Side-chain replacements in a nanobody against ATP synthase subunit delta

Target, F0F1 ATP synthase subunit delta from an uncultured Clostridium species: MYGFLDKRYALALYELAEEQSKVEDFIEDLREISSIIDESEDFKKILDNPKIGKKEKKKIFEDMFAGKTYDEIISFIGLLIDKGRISELDSMIEQFHLIYLERHSMLEGYVKSVIPLTDEEYDKLLGKLEKKYNKKVILKREIDKDILGGLYVKIGNEIMDGSLAGKYKAIRSVMFHSK

Starting nanobody, 126 residues: QVQLQESGGGLVQAGGSLTLSCAVSGLTLRNYILGWFRQAPGKEREFVAAIDGNNGITYYTDSVKGRFTISRDNAKNTVFLQMNSLKPEDTAVYYCAAQLTYTDYRGRSESSYRYWGQGTQVTVSS

Predicted complex (target, then binder):
């Protein structure tokens, strides 16, 4: 169960960042590191190469990021490399972010629409969600023409699918399963 | 080190056009909401436009809709503001800014922006 171990490592790093009042800095640096790794074909080849030892992988990472981020983050990534778990970095960043949301009584989600929501529509939706959950809601707007119409909203683990595509799938499913 | 560097400002006649650029270093645009703000003499800094660096969703203050277009080039780490049909009331110092995406996805709140450029002057003569 990858999520349990990722949560433990993420919590340990989170508490270090919180003690220094640098949680937002750590989130930002972790996301930037992940993006650099994802966008560098050369770095991916190094990390995936079984002929390159873990000590050498750590040195290459340290040479790239030393002085550009916190020592705690460099040590954390080094630990992931030692454990052969660097592929779980994005999951651990997500766990770190979830801890942040929990400790600040926040929820994060997204709303998909075919055309951009107006600011008035967005504010009304946000207000309804904040009232429903009694928490601050951070709601990312996304365009998704595949929903065909209406709105698709996900908050935490809850989905409110008011899309035309969702309604069509439900009707089609009933038709195929009812004889 | 994060740096935002605006360029492209200047003097232009009413009805004219300018393109502002914001060269960004030390961050990956995909992870941020990028915005333009402006401050006219004697006034508070106000929101102009924003773009989500990941999915490209934009929005604008009402006074610039249809005249201004925000865009970005993630490969060049650069944000642009194309300003058309300029009016004297568009005269201001224009600031590029970057917001952490997990704090406010609307992009309008000045207090949500962590990084700021030095500003570039745009002057529109009648």
């Amino acid at each position: 169960m990858y999520g349990f171990l990722d949560k433990r490592y993420a919590l340990a790093l989170y508490e270090l960042a919180e003690e220094q009042s640098k949680v937002e800095d750590f989130i930002e640096d972790l996301r930037e590191i992940s993006s650099i790794i994802d966008e560098s074909e050369d770095f991916k080849k190094i990390l995936d190469n079984p002929k390159i030892g873990k000590k050498e992988k750590k040195k290459i990472f340290e040479d790239m990021f030393a002085g550009k981020t916190y020592d705690e983050i460099i040590s954390f990534i080094g630990l992931l490399i030692d454990k052969g778990r660097i592929s779980e970095l994005d999951s651990m960043i997500e766990q770190f972010h979830l801890i942040y949301l929990e400790r600040h009584s926040m929820l994060e989600g997204y709303v998909k629409s075919v055309i951009p929501l107006t600011d008035e529509e967005y504010d009304k939706l946000l207000g309804k969600l904040e009232k429903k959950y009694n928490k601050k809601v951070i709601l990312k707007r996304e365009i998704d023409k595949d929903i065909l119409g209406g709105l698709y909203v996900k908050i935490g683990n809850e989905i409110m699918d008011g899309s035309l595509a969702g309604k069509y799938k439900a009707i089609r499913s009933v038709m195929f399963h009812s004889k | 080190q994060v740096q935002l560097q605006e360029s492209g400002g200047g003097l232009v006649q009413a009805g004219g056009s300018l393109t502002l650029s914001c060269a960004v270093s030390g961050l990956t645009l995909r992870n941020y909401i990028l915005g333009w703000f402006r401050q006219a003499p004697g006034k508070e800094r106000e929101f102009v436009a924003a773009i989500d660096g990941n999915n490209g969703i934009t929005y604008y203050t009402d006074s610039v809709k249809g005249r201004f277009t925000i865009s970005r080039d993630n490969a060049k780490n650069t944000v642009f503001l194309q300003m058309n049909s300029l009016k004297p009331e568009d005269t201001a110092v224009y600031y590029c800014a970057a917001q952490l995406t997990y704090t406010d996805y609307r992009g309008r709140s000045e207090s949500s922006y962590r990084y700021w450029g030095q500003g570039t002057q745009v002057t529109v003569s009648s």

The site combines a helical surface, rich in acids such as the target's Asp25, Glu28, Glu32, Asp119 and Asp123, with strand residues including its Lys136 to Ile143. The nanobody's CDR1 faces the helix bearing Glu32, CDR2 lies against the strand, and CDR3 reaches both regions. Numbering is sequential along each chain, without an antibody scheme.

All structures and binding effects here come from calculation, not experiment. Each design makes replacements in the incumbent, the best nanobody so far, and is compared with it.

1. N31S + T103V is predicted to destabilize the complex. In the incumbent, CDR1 Asn31 hydrogen-bonds to the target's Glu32 and Ser35, while CDR3 Thr103 has no steady partner. A shorter serine may not span both partners, but the variant has no reliable pose and neither replacement can be singled out.

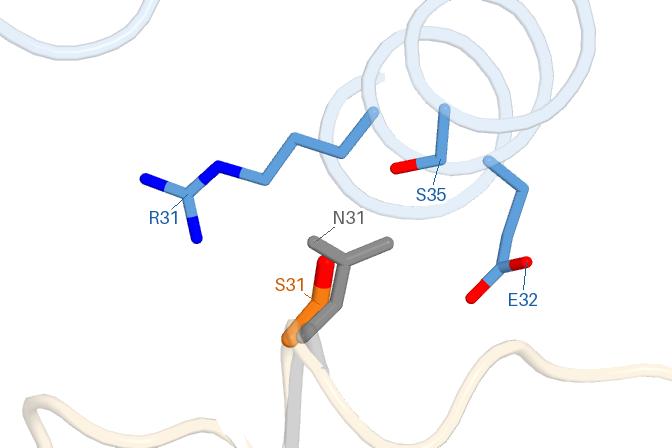
N31S, overlaid on the earlier pose near the target's Arg31, Glu32 and Ser35, with the old side chain gray, the new one orange and target residues blue. Only one of the repeated predictions is pictured each time, with dashes for its possible hydrogen bonds; only those that persist from model to model count as bonds in the text.

2. With R30S + L100G, the modelled interface holds about level. CDR1 loses the salt bridge from Arg30 to the target's Glu39, and glycine in CDR3 only grazes the target's Glu28, where Leu100 packed. The binder's Asn31 and Tyr32 lose hydrogen bonds, but its Thr101 and Tyr102 gain bonds to the target's Glu28 and His97, possibly compensating. The incumbent stays.

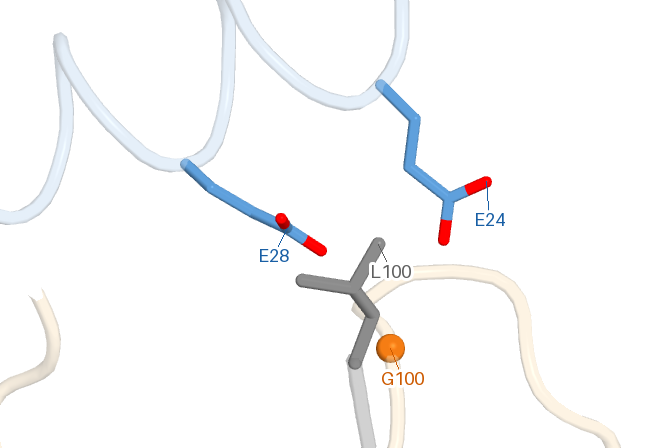
L100G beside the target's Glu24 and Glu28.

3. Y105L makes the modelled interface deteriorate. CDR3 Tyr105 lies on the target's Ile138, Leu139 and Lys140 and hydrogen-bonds to its Glu108. No dependable pose emerges with leucine, which is hydrophobic but lacks the broad ring and hydroxyl that appear to suit this strand.

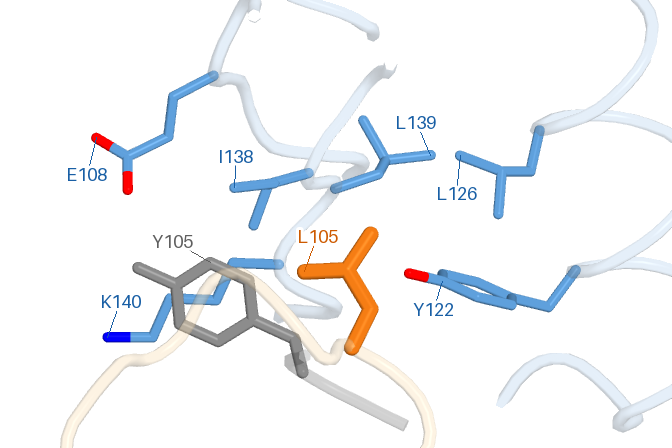
Y105L, overlaid on the earlier pose near the target's Glu108, Ile138, Leu139 and Lys140.

4. Y102N + R106H, both in CDR3, is predicted to destabilize the complex. Tyr102 packs against the target's Ile27, His97 and Tyr100; Arg106 rests on its Tyr122 and pairs with its Asp123. Asparagine offers less surface, and histidine is short and usually uncharged. Either could matter, and the new pose is uncertain.

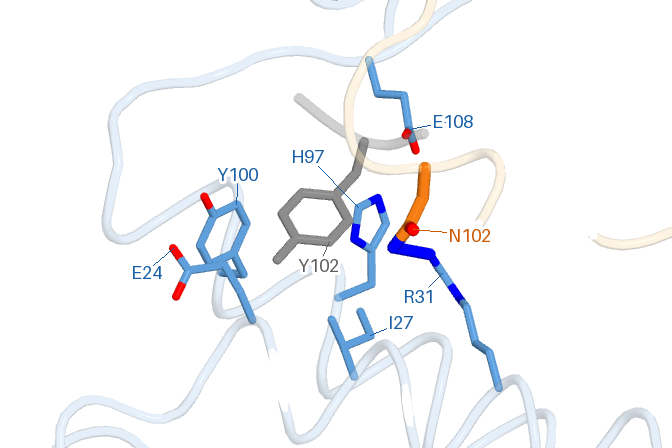
Y102N near the target's Ile27, His97 and Tyr100.

5. The modelled interface deteriorates with T28N + Y102S. CDR1 Thr28 bonds to the target's Glu32 through both backbone and side chain and packs against its Ser35. The variant cannot be placed reliably. A second setback with a small residue at binder position 102 suggests that the ring matters, although both tests include another replacement.

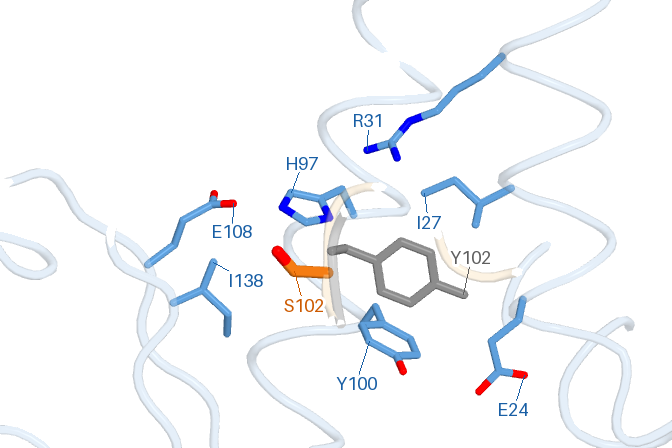
Y102S near the target's Ile27, His97 and Tyr100.

6. For N55Y + R108Y, the prediction is a destabilized complex. CDR2 Asn55 hydrogen-bonds to the backbone of the target's Arg141, and CDR3 Arg108 forms a salt bridge with its Asp119. Tyrosine could crowd the first site and cannot supply positive charge at the second, but no trustworthy pose is available to check this.

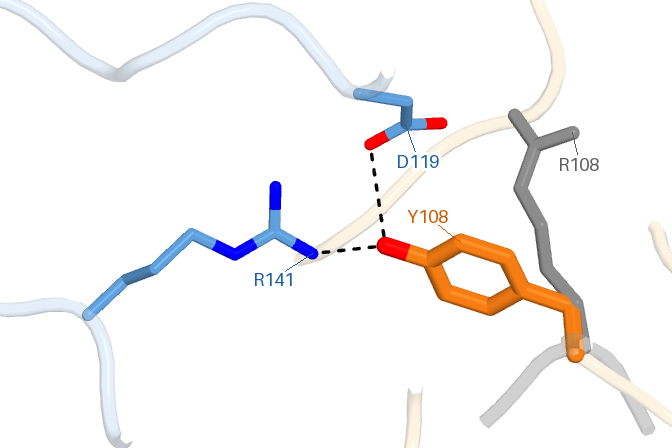
R108Y near the target's Asp119 and Arg141.

7. L100M + R106K leaves predicted stability essentially unchanged. In CDR3, methionine packs on the target's Glu28 as leucine did. Lysine keeps the contact with the target's Tyr122 but loses the salt bridge to its Asp123, so that particular pairing seems dispensable here. Neither replacement is kept.

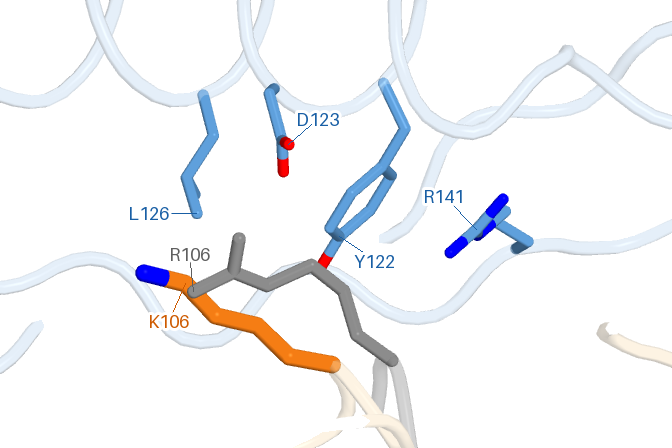
R106K beside the target's Tyr122 and Asp123.

8. With N54D + Y59N, the modelled interface improves. In CDR2, Asn54 only brushed the target's Lys140, whereas the similarly sized, negatively charged aspartate forms a salt bridge with it. Asn59 gives up tyrosine's packing on the target's Arg141, making only light contact there and with Asp119. The new charge pair is a plausible cause, though untested alone. This design becomes the incumbent.

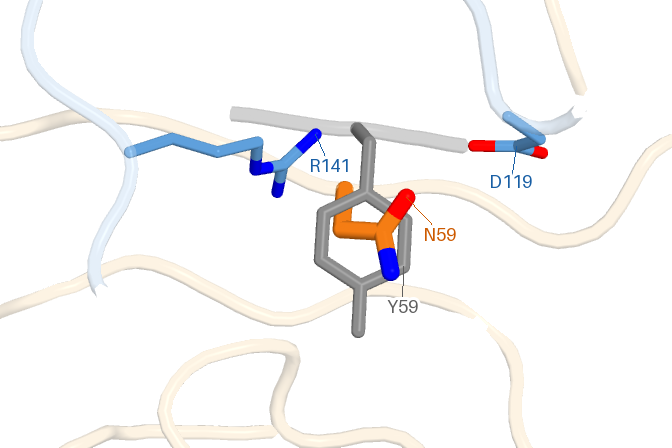
Y59N beside the target's Asp119 and Arg141.

9. N55Q + R108N is predicted to destabilize the complex. Asn55, now only skimming the strand, becomes a glutamine that packs on the target's Glu142 and bonds to the backbone of its Ile143. Asn108, however, finds no steady partner. Losing arginine's salt bridge to the target's Asp119 may outweigh the added contacts.

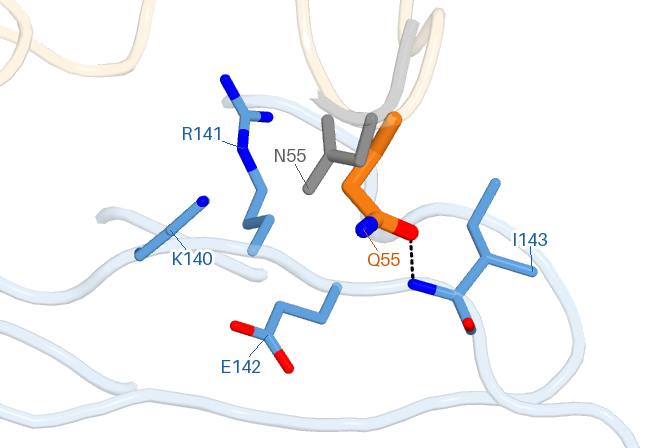
N55Q along the target's Lys140 to Ile143.

10. L27Y + T58L causes the modelled interface to deteriorate sharply. CDR1 Leu27 scarcely meets the target's Glu32, and CDR2 Thr58 bonds to its Arg141 through the binder's backbone, which leucine also possesses. These contacts do not explain the result, and the variant lacks a convincing pose. The larger side chains might disturb the loops.

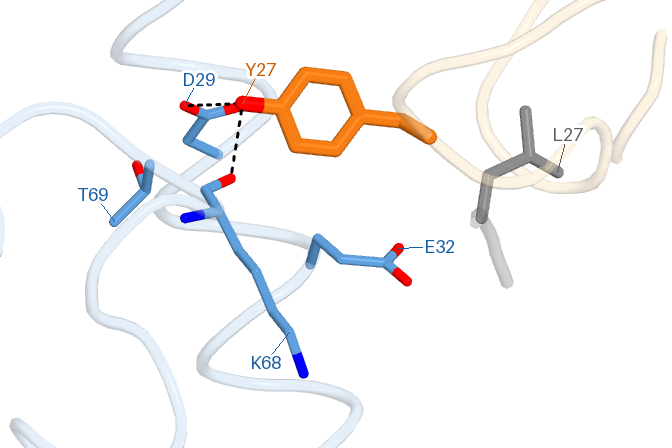
L27Y near the target's Asp29, Glu32 and Lys68.

11. R30S alone is predicted to destabilize the complex greatly. Arg30 now hydrogen-bonds to the target's Ser35, and the serine variant has no reliable pose. The same replacement was tolerated in design 2, alongside L100G and before the CDR2 changes, so its cost appears to depend on the surrounding sequence.

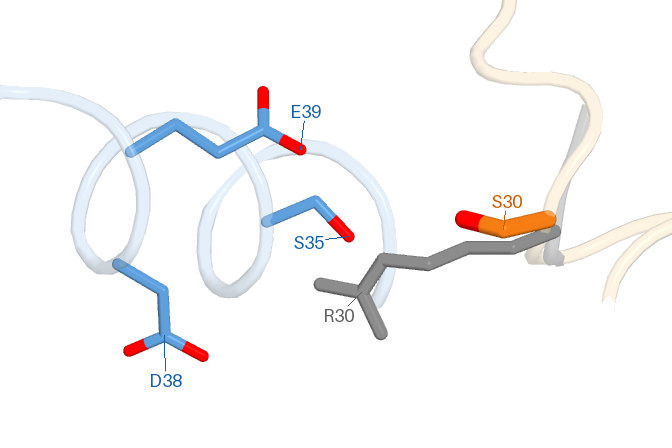
R30S, overlaid on the earlier pose near the target's Ser35, Asp38 and Glu39.

12. I57V is predicted to stabilize the complex. CDR2 Ile57 packs along the target's Arg141, Glu142 and Ile143, while valine, one carbon smaller, packs only on Arg141. The reduced contact does not account for the gain. Val57 is carried into the new incumbent.

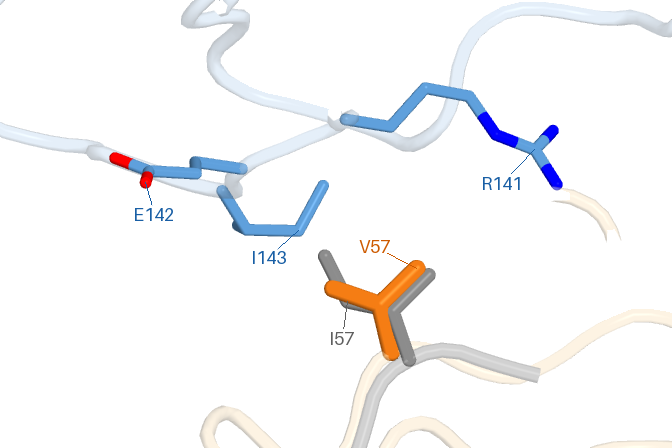
I57V beside the target's Arg141, Glu142 and Ile143.

13. Under T103V + Y105L, the modelled interface deteriorates markedly. Binder position 103 merely trades a glancing contact with the target's Ile138 for one with its Lys136. Leu105 still covers the target's Ile138 to Lys140 but loses tyrosine's packing and hydrogen bond with Glu108. Given design 3, Y105L probably contributes, though T103V may add to the loss.

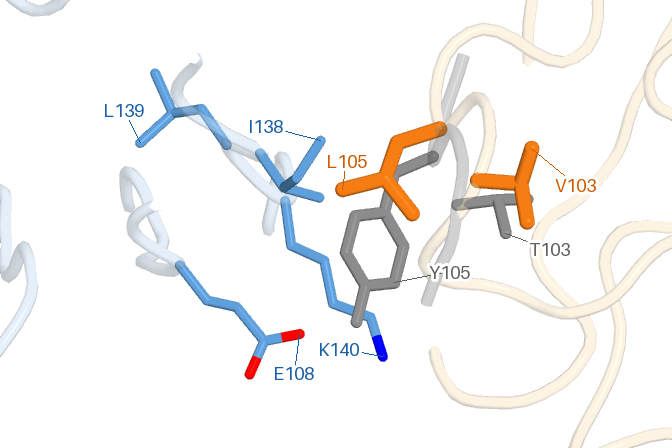
Y105L + T103V, with the target's Glu108, Ile138, Leu139 and Lys140.

14. Y32F is predicted to destabilize the complex severely. CDR1 Tyr32 packs on the target's Glu28 and hydrogen-bonds to both its Glu28 and Glu32. Phenylalanine yields no dependable pose. Since only the hydroxyl is removed, a hydrogen-bond donor seems important beside these carboxylates.

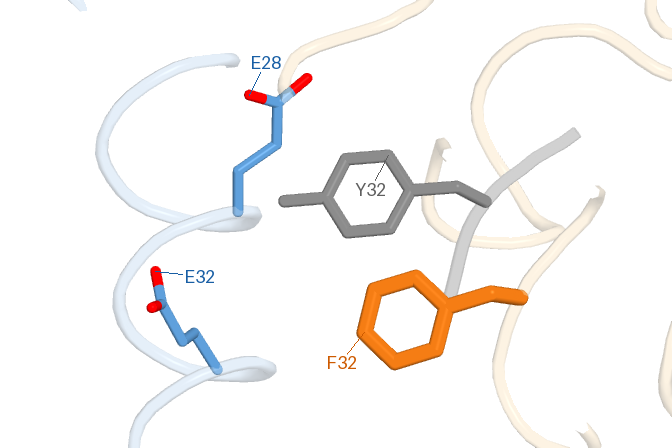
Y32F near the target's Glu28 and Glu32.

15. The modelled interface deteriorates steeply with R106N + R114N. In CDR3, Arg106 forms salt bridges with the target's Asp119 and Asp123 and rests on its Tyr122, while Arg114 pairs with its Asp25 and Glu28. Short, neutral asparagines probably serve these acidic patches poorly, but the pose is uncertain and the two effects cannot be separated.

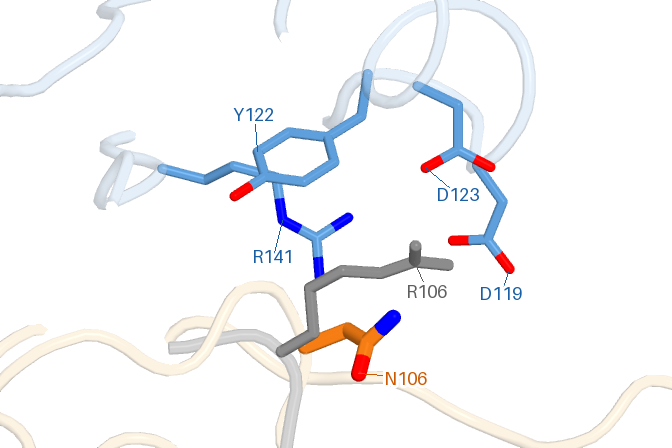
R106N, overlaid on the earlier pose near the target's Asp119, Tyr122 and Asp123.

16. V57I + G107P is predicted to stabilize the complex substantially. Isoleucine regains its packing along the target's Arg141 to Ile143. CDR3 Gly107 had no steady contact, and proline only brushes the target's Arg141. Elsewhere, the binder's Asn59 gains a hydrogen bond to the target's Asp119, and Thr103 packs on its Glu24. The binder's Tyr102 exchanges packing on the target's Ile27 and Tyr100 for a backbone bond to its His97, while Asn31 loses its bond to the target's Glu32.

Both replacements enter the incumbent. Because V57I simply undoes design 12, this sequence differs from design 8 only by proline, which points to Pro107 as the source of the gain. It may restrict CDR3 to a favorable shape.

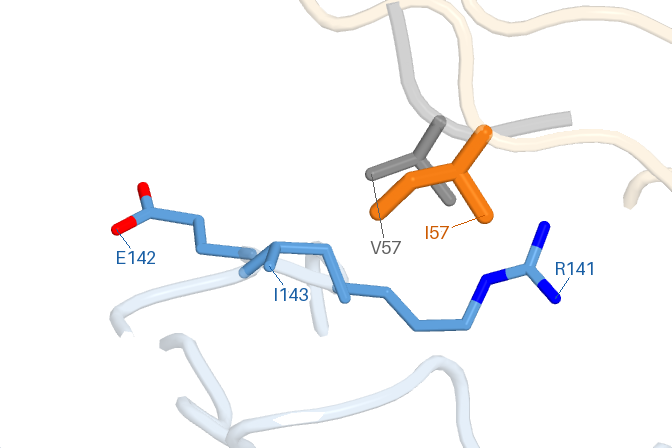
V57I beside the target's Arg141, Glu142 and Ile143.

17. With I57L, the modelled interface neither improves nor deteriorates appreciably. Leucine keeps the packing on the target's Arg141 and Ile143 but loses Glu142, suggesting that exact branching matters little in this background. Ile57 is retained.

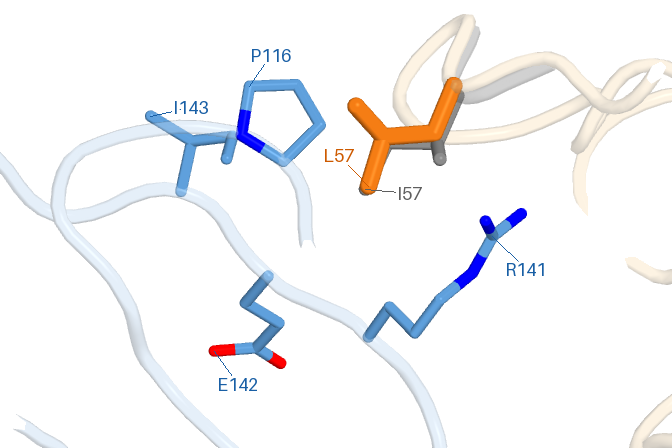
I57L near the target's Arg141, Glu142 and Ile143.

Design 16 is the best overall. It carries N54D + Y59N + G107P relative to the start, and its confidently modelled complex is predicted to be far more stable.

Final nanobody: QVQLQESGGGLVQAGGSLTLSCAVSGLTLRNYILGWFRQAPGKEREFVAAIDGDNGITNYTDSVKGRFTISRDNAKNTVFLQMNSLKPEDTAVYYCAAQLTYTDYRPRSESSYRYWGQGTQVTVSS

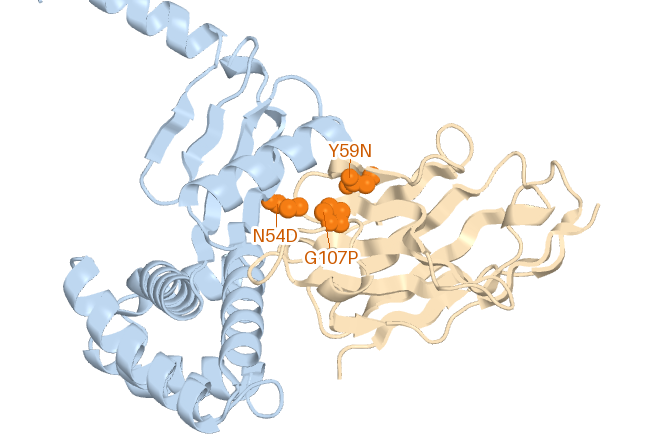
The final complex, with the target pale blue, the binder pale orange and side chains that differ from the start as orange spheres.

Against this target, the predictions favor hydrogen-bond donors and long, positive side chains facing the acidic helices. In the final model, the binder's Tyr32 and Tyr115 bond to the target's Glu28, and its Thr28 and Asn31 bond to the target's Glu32 and Ser35, respectively. Three binder arginines supply salt bridges: Arg114 to the target's Glu24, Asp25 and Glu28, Arg108 to its Asp119 and Asp123, and Arg106 now to its Glu130. The binder's Tyr102 rests against the target's Arg31 and His97.

Along the strand, the favored chemistry is acidic opposite lysine, with the binder's Asp54 and Asp104 meeting the target's Lys140 and Lys136. The models also favor tyrosine at binder position 105 over the target's Leu139 and Lys140, a branched aliphatic residue at 57 and asparagines at 55 and 59 beside its Arg141, and proline at 107 to shape CDR3.

The clearest predicted liabilities in the binder are removing the Tyr32 hydroxyl, replacing Tyr105 with leucine and, depending on background, shortening Arg30 to serine. Paired replacements also caution against shrinking Tyr102, neutralizing the CDR3 arginines, or enlarging positions 27 and 58 together.